The target is IrrE N-terminal-like domain-containing protein.

Target sequence: MDNVLQWLMNYCLDNDIGVVYKNDLPPTAPSDSWCNPKLVIFNGNYYKPNEKPFMLAHEIGHVIEGNPEFYHLAYLGREKGEFSANRFAINLLRIYCSENDIHYSTYYDFAKAFAIPKQQYYVLDFVFNSRPNPISYRPQ

Starting binder sequence: MSNLAIVTENALGGRDFSNPNEAVEFIRRLFPDILSPDARGYRFRDEDGRVYVIVGPSLEEALAAARPGAELLDQ

Predicted complex (target, then binder):
């Protein structure tokens, strides 16, 4: 997994995203991101080290697809932003796997390899089972 | 254990990127408590020609965070 963190950091550089690597945050503290300036604030002290690649990819997703004004809105705006960032993160990690000739038999094996939380498996379903026409921003 | 930041020209909003202290001041204005008092900027060029500044407590940590093959530019 150390190779995937380096790959993600290089992705940030290639996309003009700054990274603030904080090693003094509480181990349970979340990472964060800003769209202007384009920054990821990454918790290097995170207590689940296997979740770091997905956590970093998620914050990159907020920067690339995010809209910070919407994250200050009602709960529904925040939930839509989180789905979009999780979808981005999964697709970014799939690009990493493709570039490194890493193949999984099922997307659950992919999710285990990147320690994607089970709460996000509905996003996996969407990404791996969807074809070009997903409706990702319609709340229920 | 040490905090550091990697800053690109676009993150500085077009400020003077040739002076790595601009990156240090930018990070301190956004996060007043994140950097040690003696943190410095270390400016690099990677093999693709991209320039970035690593803000951190030592050259050793900045070199470890830089892309492989990146060249440290004159400060």
């Amino acid at each position: 997994m150390d190779n995937v963190l380096q790959w993600l950091m290089n992705y940030c550089l290639d996309n003009d995203i700054g990274v603030v690597y904080k090693n003094d945050l509480p181990p349970t503290a979340p990472s964060d991101s800003w769209c202007n300036p384009k920054l990821v604030i990454f918790n290097g002290n995170y207590y689940k080290p296997n979740e770091k690649p997905f956590m970093l990819a998620h914050e990159i997703g907020h920067v690339i697809e995010g809209n910070p004004e919407f994250y200050h809105l009602a709960y529904l705006g925040r939930e839509k932003g989180e789905f979009s960032a999780n979808r981005f993160a999964i697709n970014l990690l799939r690009i990493y796997c493709s570039e490194n000739d890493i193949h999984y038999s099922t997307y659950y094996d992919f999710a285990k390899a990147f320690a994607i939380p089970k709460q996000q498996y509905y996003v996996l379903d969407f990404v791996f089972n969807s074809r070009p026409n997903p409706i990702s921003y319609r709340p229920q | 254990m040490s905090n550091l930041a990697i800053v690109t020209e676009n993150a500085l909003g077009g400020r003077d990127f040739s002076n790595p202290n601009e990156a240090v001041e930018f990070i301190r204005r956004l996060f007043p408590d994140i950097l040690s008092p003696d943190a410095r900027g270390y400016r690099f060029r990677d093999e693709d020609g991209r320039v970035y500044v690593i803000v951190g407590p030592s050259l050793e940590e900045a070199l470890a965070a830089a892309r492989p093959g990146a060249e440290l530019l004159d400060q």

All structures and binding effects described here are computed predictions, not experimental findings.

## Candidate 1

The template, meaning the best design so far, is initially the starting binder. Its F26 rests on target P37, and its F31 on target V20, W34, L39 and I41. What does F26D/F31Y do?

Result: Predicted affinity is about the same, and the template stays. D26 has no steady contact and Y31 keeps only W34 and I41. Binder L30 shifts onto P37 and binder I34 reaches I41, which may compensate.

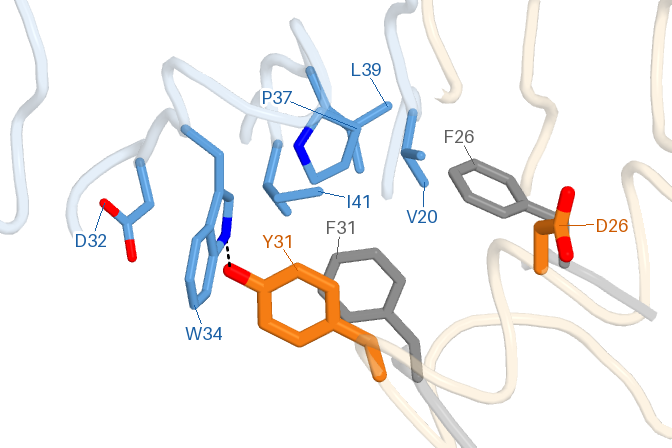
F26D/F31Y near target W34, P37 and I41, with old side chains gray, new ones orange and target residues blue. These views use one predicted model apiece and draw its polar contacts as dashes; the discussion ignores those that don't recur across predictions.

## Candidate 2

Binder N3 hydrogen-bonds to target N23 and D24. Binder R67 hydrogen-bonds to target N10, lies against L13 and forms a salt bridge with D14. How does N3R/R67K fare?

Result: It is computed to be strongly unfavorable, with no reliable placement on the target. Lysine keeps the charge but may not reproduce arginine's hydrogen bonds, and R3 may be too long.

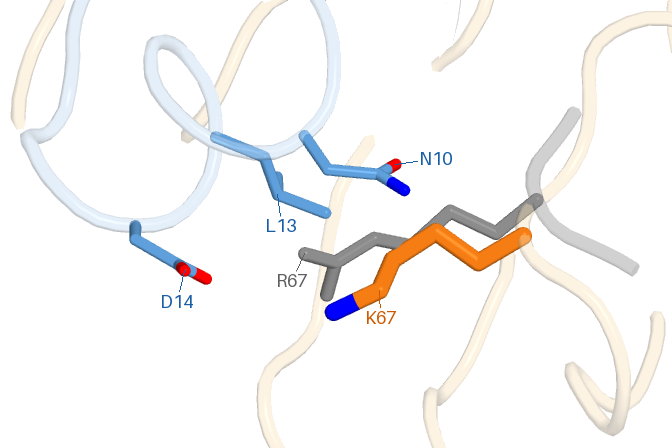
R67K beside target N10, L13 and D14.

## Candidate 3

Binder L30 touches target W34, while binder R50 bonds to the target's L13 backbone and pairs with D16. What follows from L30G/R50D?

Result: Predicted affinity is lower, and the binding geometry is uncertain. Glycine removes a nonpolar side chain, and D50 would probably repel target D16.

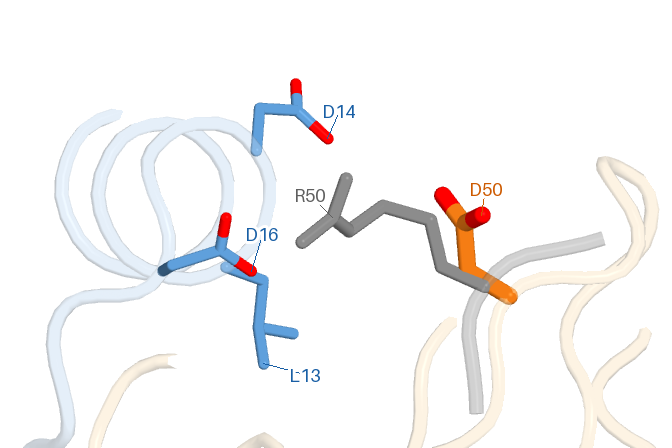
R50D near target L13, D14 and D16.

## Candidate 4

Binder T8 contacts target D16, binder I34 meets target V20 and K22, and binder Y52 covers target L13. Does T8V/I34L/Y52D help or hurt?

Result: It is expected to hurt badly, and no dependable complex emerges. Replacing a ring with a charge beside nonpolar L13 is a plausible cause, though the substitutions cannot be separated.

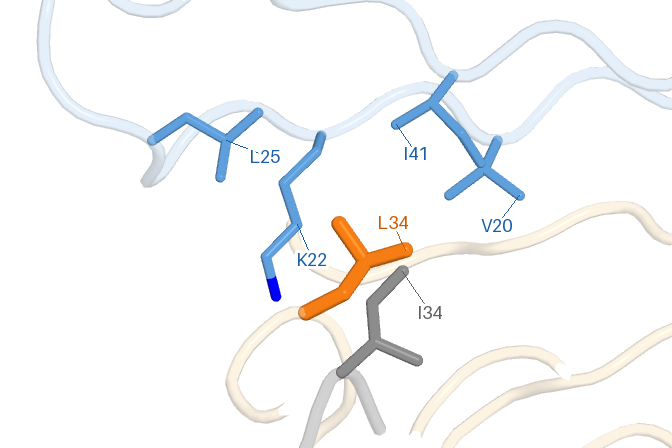
I34L with target V20, K22 and I41.

## Candidate 5

Binder M1 only grazes target N23, binder A5 sits against target V20, and binder L30 touches target W34. What happens with M1F/A5W/L30I?

Result: The combination is computed to be unfavorable, leaving the binder's position unresolved. Tryptophan may crowd the place where the binder's first strand pairs with a target strand.

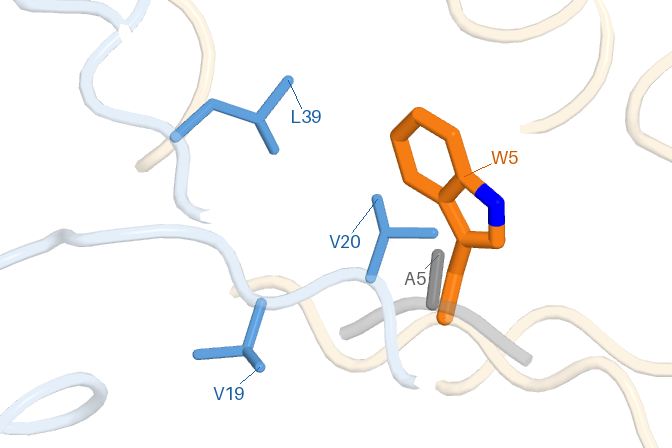
A5W near target V19, V20 and L39.

## Candidate 6

Binder L4 meets target Y21 through both backbone and side chain, and binder I34 lies on target V20 and K22. What is the effect of L4A/I34A?

Result: Predicted affinity falls, and the model finds no convincing arrangement. Alanine can still make backbone hydrogen bonds, so lost nonpolar packing is the likelier explanation.

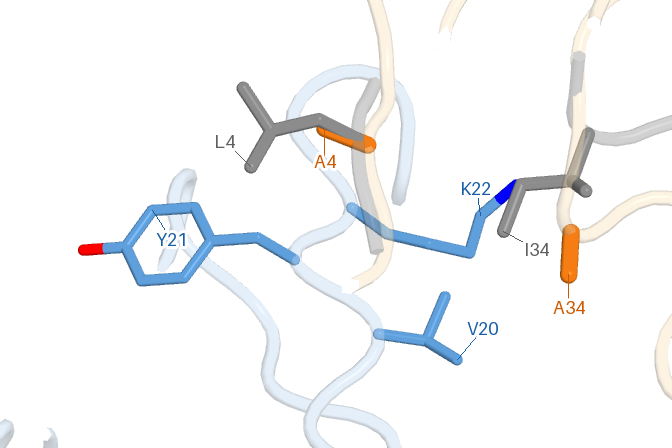
L4A/I34A beside target V20, Y21 and K22.

## Candidate 7

Binder L30 contacts target W34, and binder Y52 and R67 share target L13, with R67 also bonding to target N10 and D14. How does L30K/Y52R/R67F compare?

Result: It is expected to hurt, and its contacts cannot be assigned. Phenylalanine cannot form the salt bridge, and the other substitutions bring charges to nonpolar surfaces. Any of these could contribute.

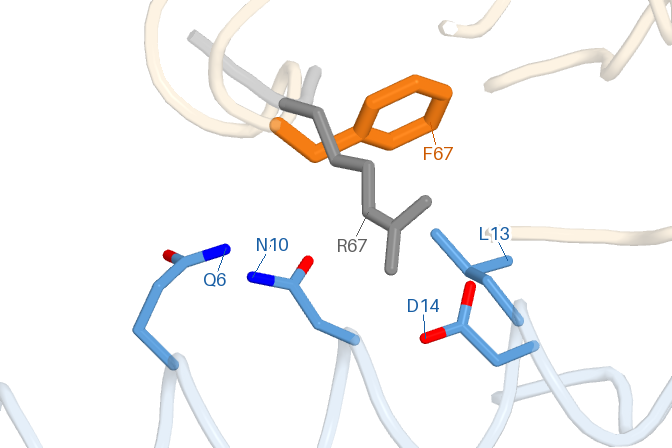
R67F near target N10, L13 and D14.

## Candidate 8

Binder N3 bonds to target N23 and D24, and binder A5 touches target V20. Binder I6 nestles against target M9 and L13 while pairing with the V19 backbone. What comes of N3Q/A5I/I6W?

Result: Predicted affinity is lower, with no trustworthy docking. Every side chain grows, perhaps holding the paired strands apart.

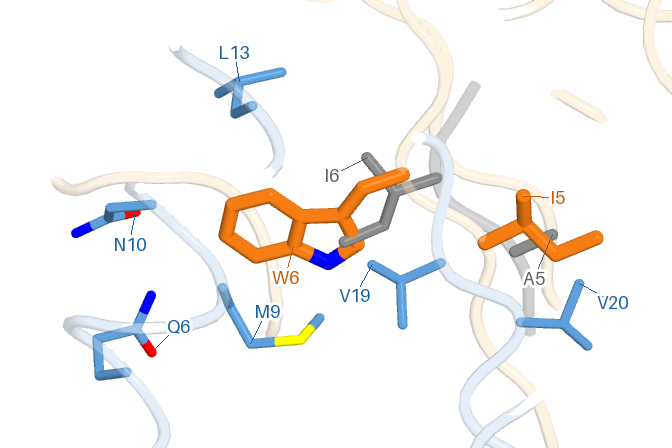
A5I/I6W among target M9, L13, V19 and V20.

## Candidate 9

Binder I6 lies on target M9 and L13, while binder F26 and L30 touch target P37 and W34, respectively. What does I6E/F26M/L30Q bring?

Result: A large drop in affinity is predicted, and the complex is poorly defined. Polar groups at binder positions 6 and 30 probably weaken separate hydrophobic patches at once.

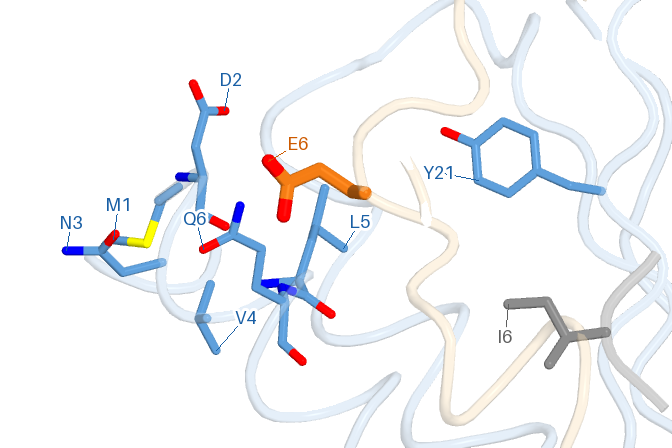
I6E laid onto the template's pose, with target L5, Q6 and Y21.

## Candidate 10

Binder L4 rests against target Y21, and binder I34 against target V20 and K22. Where does L4A/I34Y land?

Result: It is computed to be very unfavorable, without a credible binding mode. It fares worse than L4A/I34A, suggesting that a bulky ring suits binder position 34 even less than a small side chain.

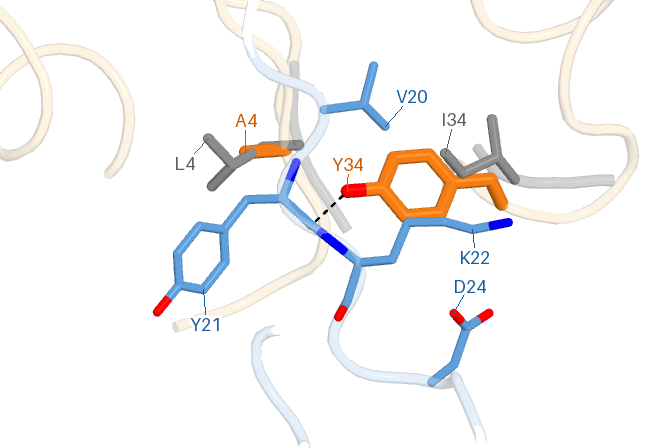
L4A/I34Y near target V20, Y21, K22 and D24.

## Candidate 11

Binder I6 and Y52 both contact target L13, and binder N10 touches target D16. What should we expect from I6S/N10Y/Y52I?

Result: Predicted affinity is much lower, and placement is unreliable. Smaller side chains at binder positions 6 and 52 may leave L13 poorly covered. The role of N10Y is unclear.

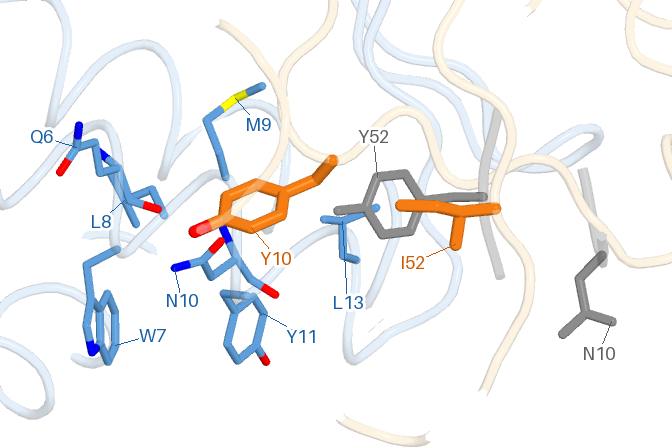
N10Y/Y52I overlaid on the template's pose, with target M9, N10 and L13.

## Candidate 12

Binder N3 bonds to target N23 and D24, while binder A5 and T8 touch target V20 and D16, respectively. How does the binder respond to N3Q/A5V/T8V?

Result: These substitutions are expected to hurt, and they yield no clear pose. Even modest growth may disturb strand pairing, and V8 lacks a hydroxyl to offer D16.

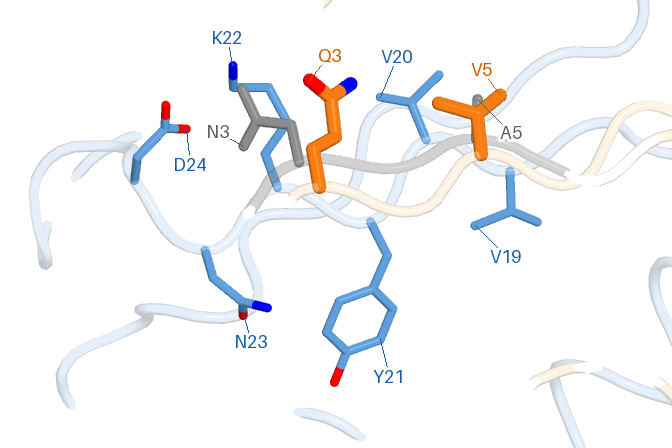
N3Q/A5V alongside target V20, K22, N23 and D24.

## Candidate 13

Binder N3 hydrogen-bonds to target N23 and D24, and binder R67 to target N10, alongside its salt bridge with D14. What does N3K/R67Y change?

Result: Predicted affinity drops sharply, and the interface is left undetermined. Tyrosine cannot pair its charge with D14 as arginine does, and lysine may miss asparagine's short-range bonds.

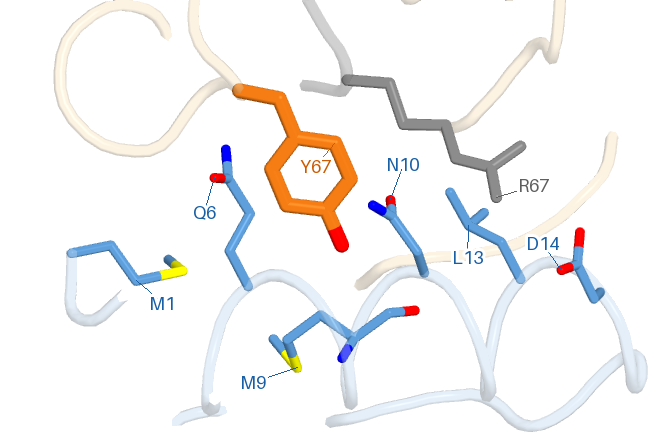
R67Y near target N10, L13 and D14.

## Candidate 14

Binder N3 sits by target K22, N23 and D24, and binder A5 by target V20. Is N3Q/A5E favorable or unfavorable?

Result: It is computed to be highly unfavorable, with no settled position. The other N3Q candidates lose less, hinting that a charge against nonpolar V20 is especially costly.

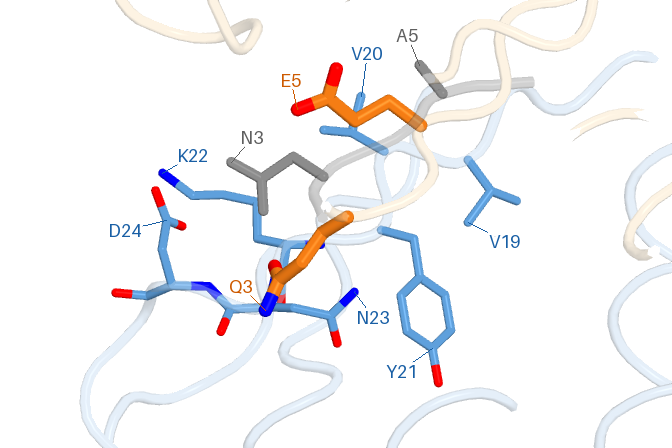
N3Q/A5E placed on the template's pose, beside target V20, K22, N23 and D24.

## Candidate 15

Binder I6 contacts target M9 and L13, and binder Y52 also meets L13. What is the outcome of I6Q/Y52K?

Result: The pair is expected to hurt greatly, and the model cannot place the binder with confidence. Polar ends probably make a poor cover for this hydrophobic face of the target helix.

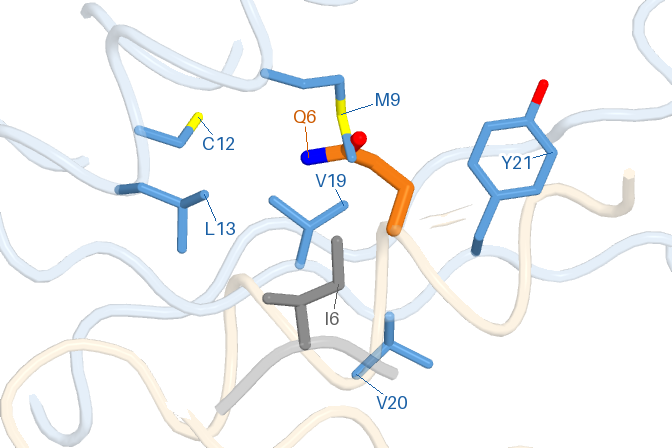
I6Q superimposed on the template's pose, near target M9, L13 and V19.

## Candidate 16

Binder T8 touches target D16, while binder R67 engages target N10, L13 and D14. How does T8V/R67I perform?

Result: Predicted affinity is far lower, with no dependable geometry. Both new side chains are nonpolar, likely leaving the target's aspartates with fewer partners.

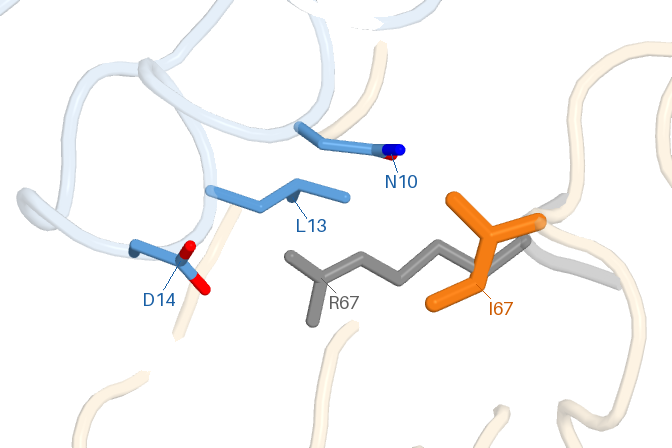
R67I laid onto the template's pose, beside target N10, L13 and D14.

## Candidate 17

Binder N10 touches target D16, binder L30 touches target W34, and binder F31 spans target V20, W34, L39 and I41. What happens with N10E/L30F/F31W?

Result: It is computed to be strongly favorable and becomes the template. F30 spreads across target W34, P37 and L39, W31 keeps W34 and I41, and E10 still touches D16. Binder T8 now hydrogen-bonds to D16, and binder A11 meets target I17 and the K38 backbone. Broader aromatic packing may explain the gain, but no substitution is tested alone.

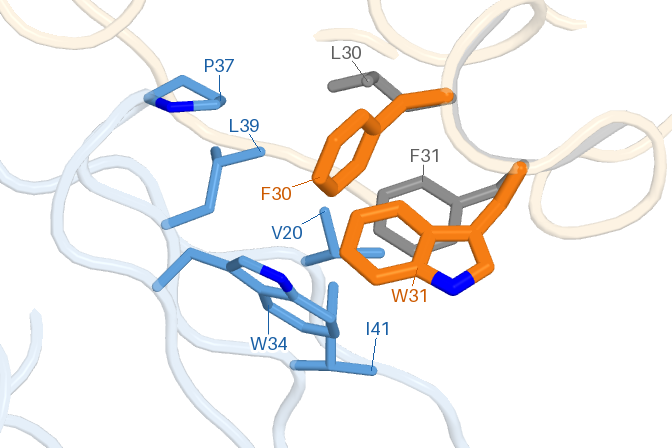
L30F/F31W against target W34, P37, L39 and I41.

## Candidate 18

In the template, T8 hydrogen-bonds to target D16, W31 lies on target W34 and I41, and R67 pairs with target D14. What does T8S/W31K/R67E do?

Result: Predicted affinity is much lower, so the template stays. S8 and K31 retain their predecessors' partners, but E67 loses the salt bridge and only brushes target N10 and L13. Charge reversal near D14 is the likeliest cause.

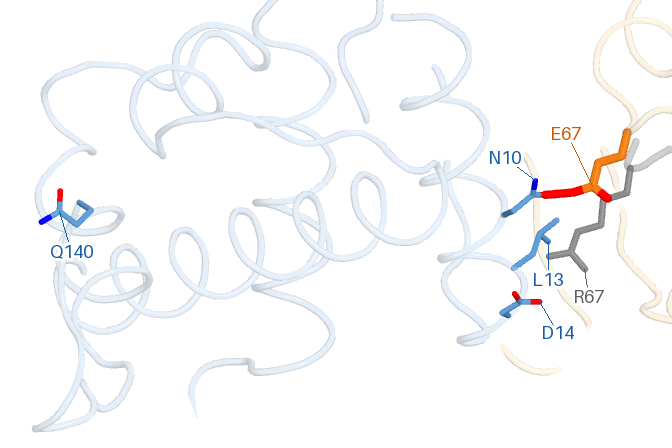
R67E near target N10, L13 and D14.

## Candidate 19

Binder I27 has no steady target contact, and binder W31 rests on target W34 and I41. How does I27L/W31R turn out?

Result: It is expected to help and becomes the template. L27 reaches target L39, while R31 keeps W34 but gives up I41. Leucine's shape may fit better, and arginine can lie along an aromatic ring. Contacts elsewhere are also lost, so the explanation is tentative.

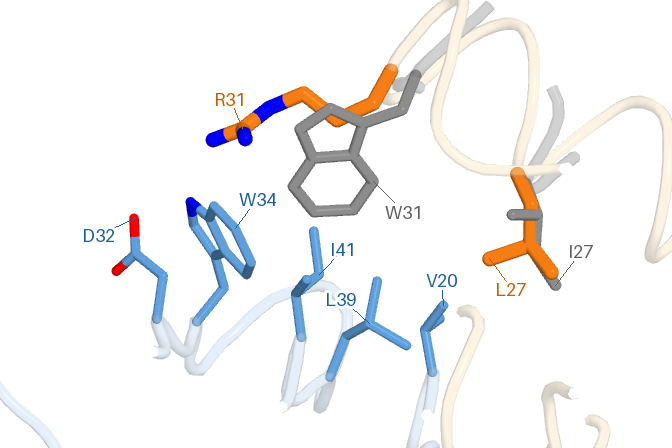
I27L/W31R near target W34, L39 and I41.

## The final design

The best design overall is candidate 19, which carries N10E/I27L/L30F/F31R relative to the start. Its modelled interface is confident and its predicted affinity is far higher.

Final sequence: MSNLAIVTEEALGGRDFSNPNEAVEFLRRFRPDILSPDARGYRFRDEDGRVYVIVGPSLEEALAAARPGAELLDQ

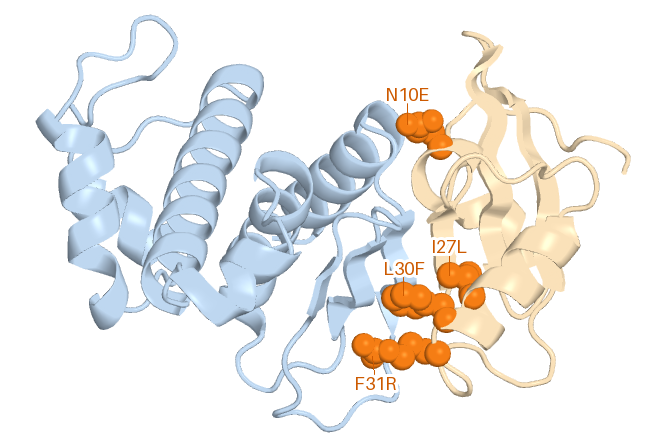
The final complex, with the target pale blue, the binder pale orange and side chains that differ from the start as orange spheres.

## What this target wants

The predictions favor a binder strand whose L4 and I6 pair with the backbone of target Y21 and V19. Small A5 suits target V20, compact I34 suits V20 and I41, and short, polar N3 suits N23. Binder I6 and Y52 give target L13 a hydrophobic cover.

Around target W34, P37 and L39, the predictions favor nonpolar packing from binder F26, L27 and F30. Binder position 31 is more permissive, accepting aromatic rings or arginine beside W34. Acidic target D14 and D16 are best met by binder R67 and R50, with a hydroxyl at binder position 8.

Candidates that enlarge binder position 5, make position 6 or 52 charged, put a ring at 34, or replace R50 or R67 all have lower predicted affinity. Because substitutions always come in groups, these preferences are inferences.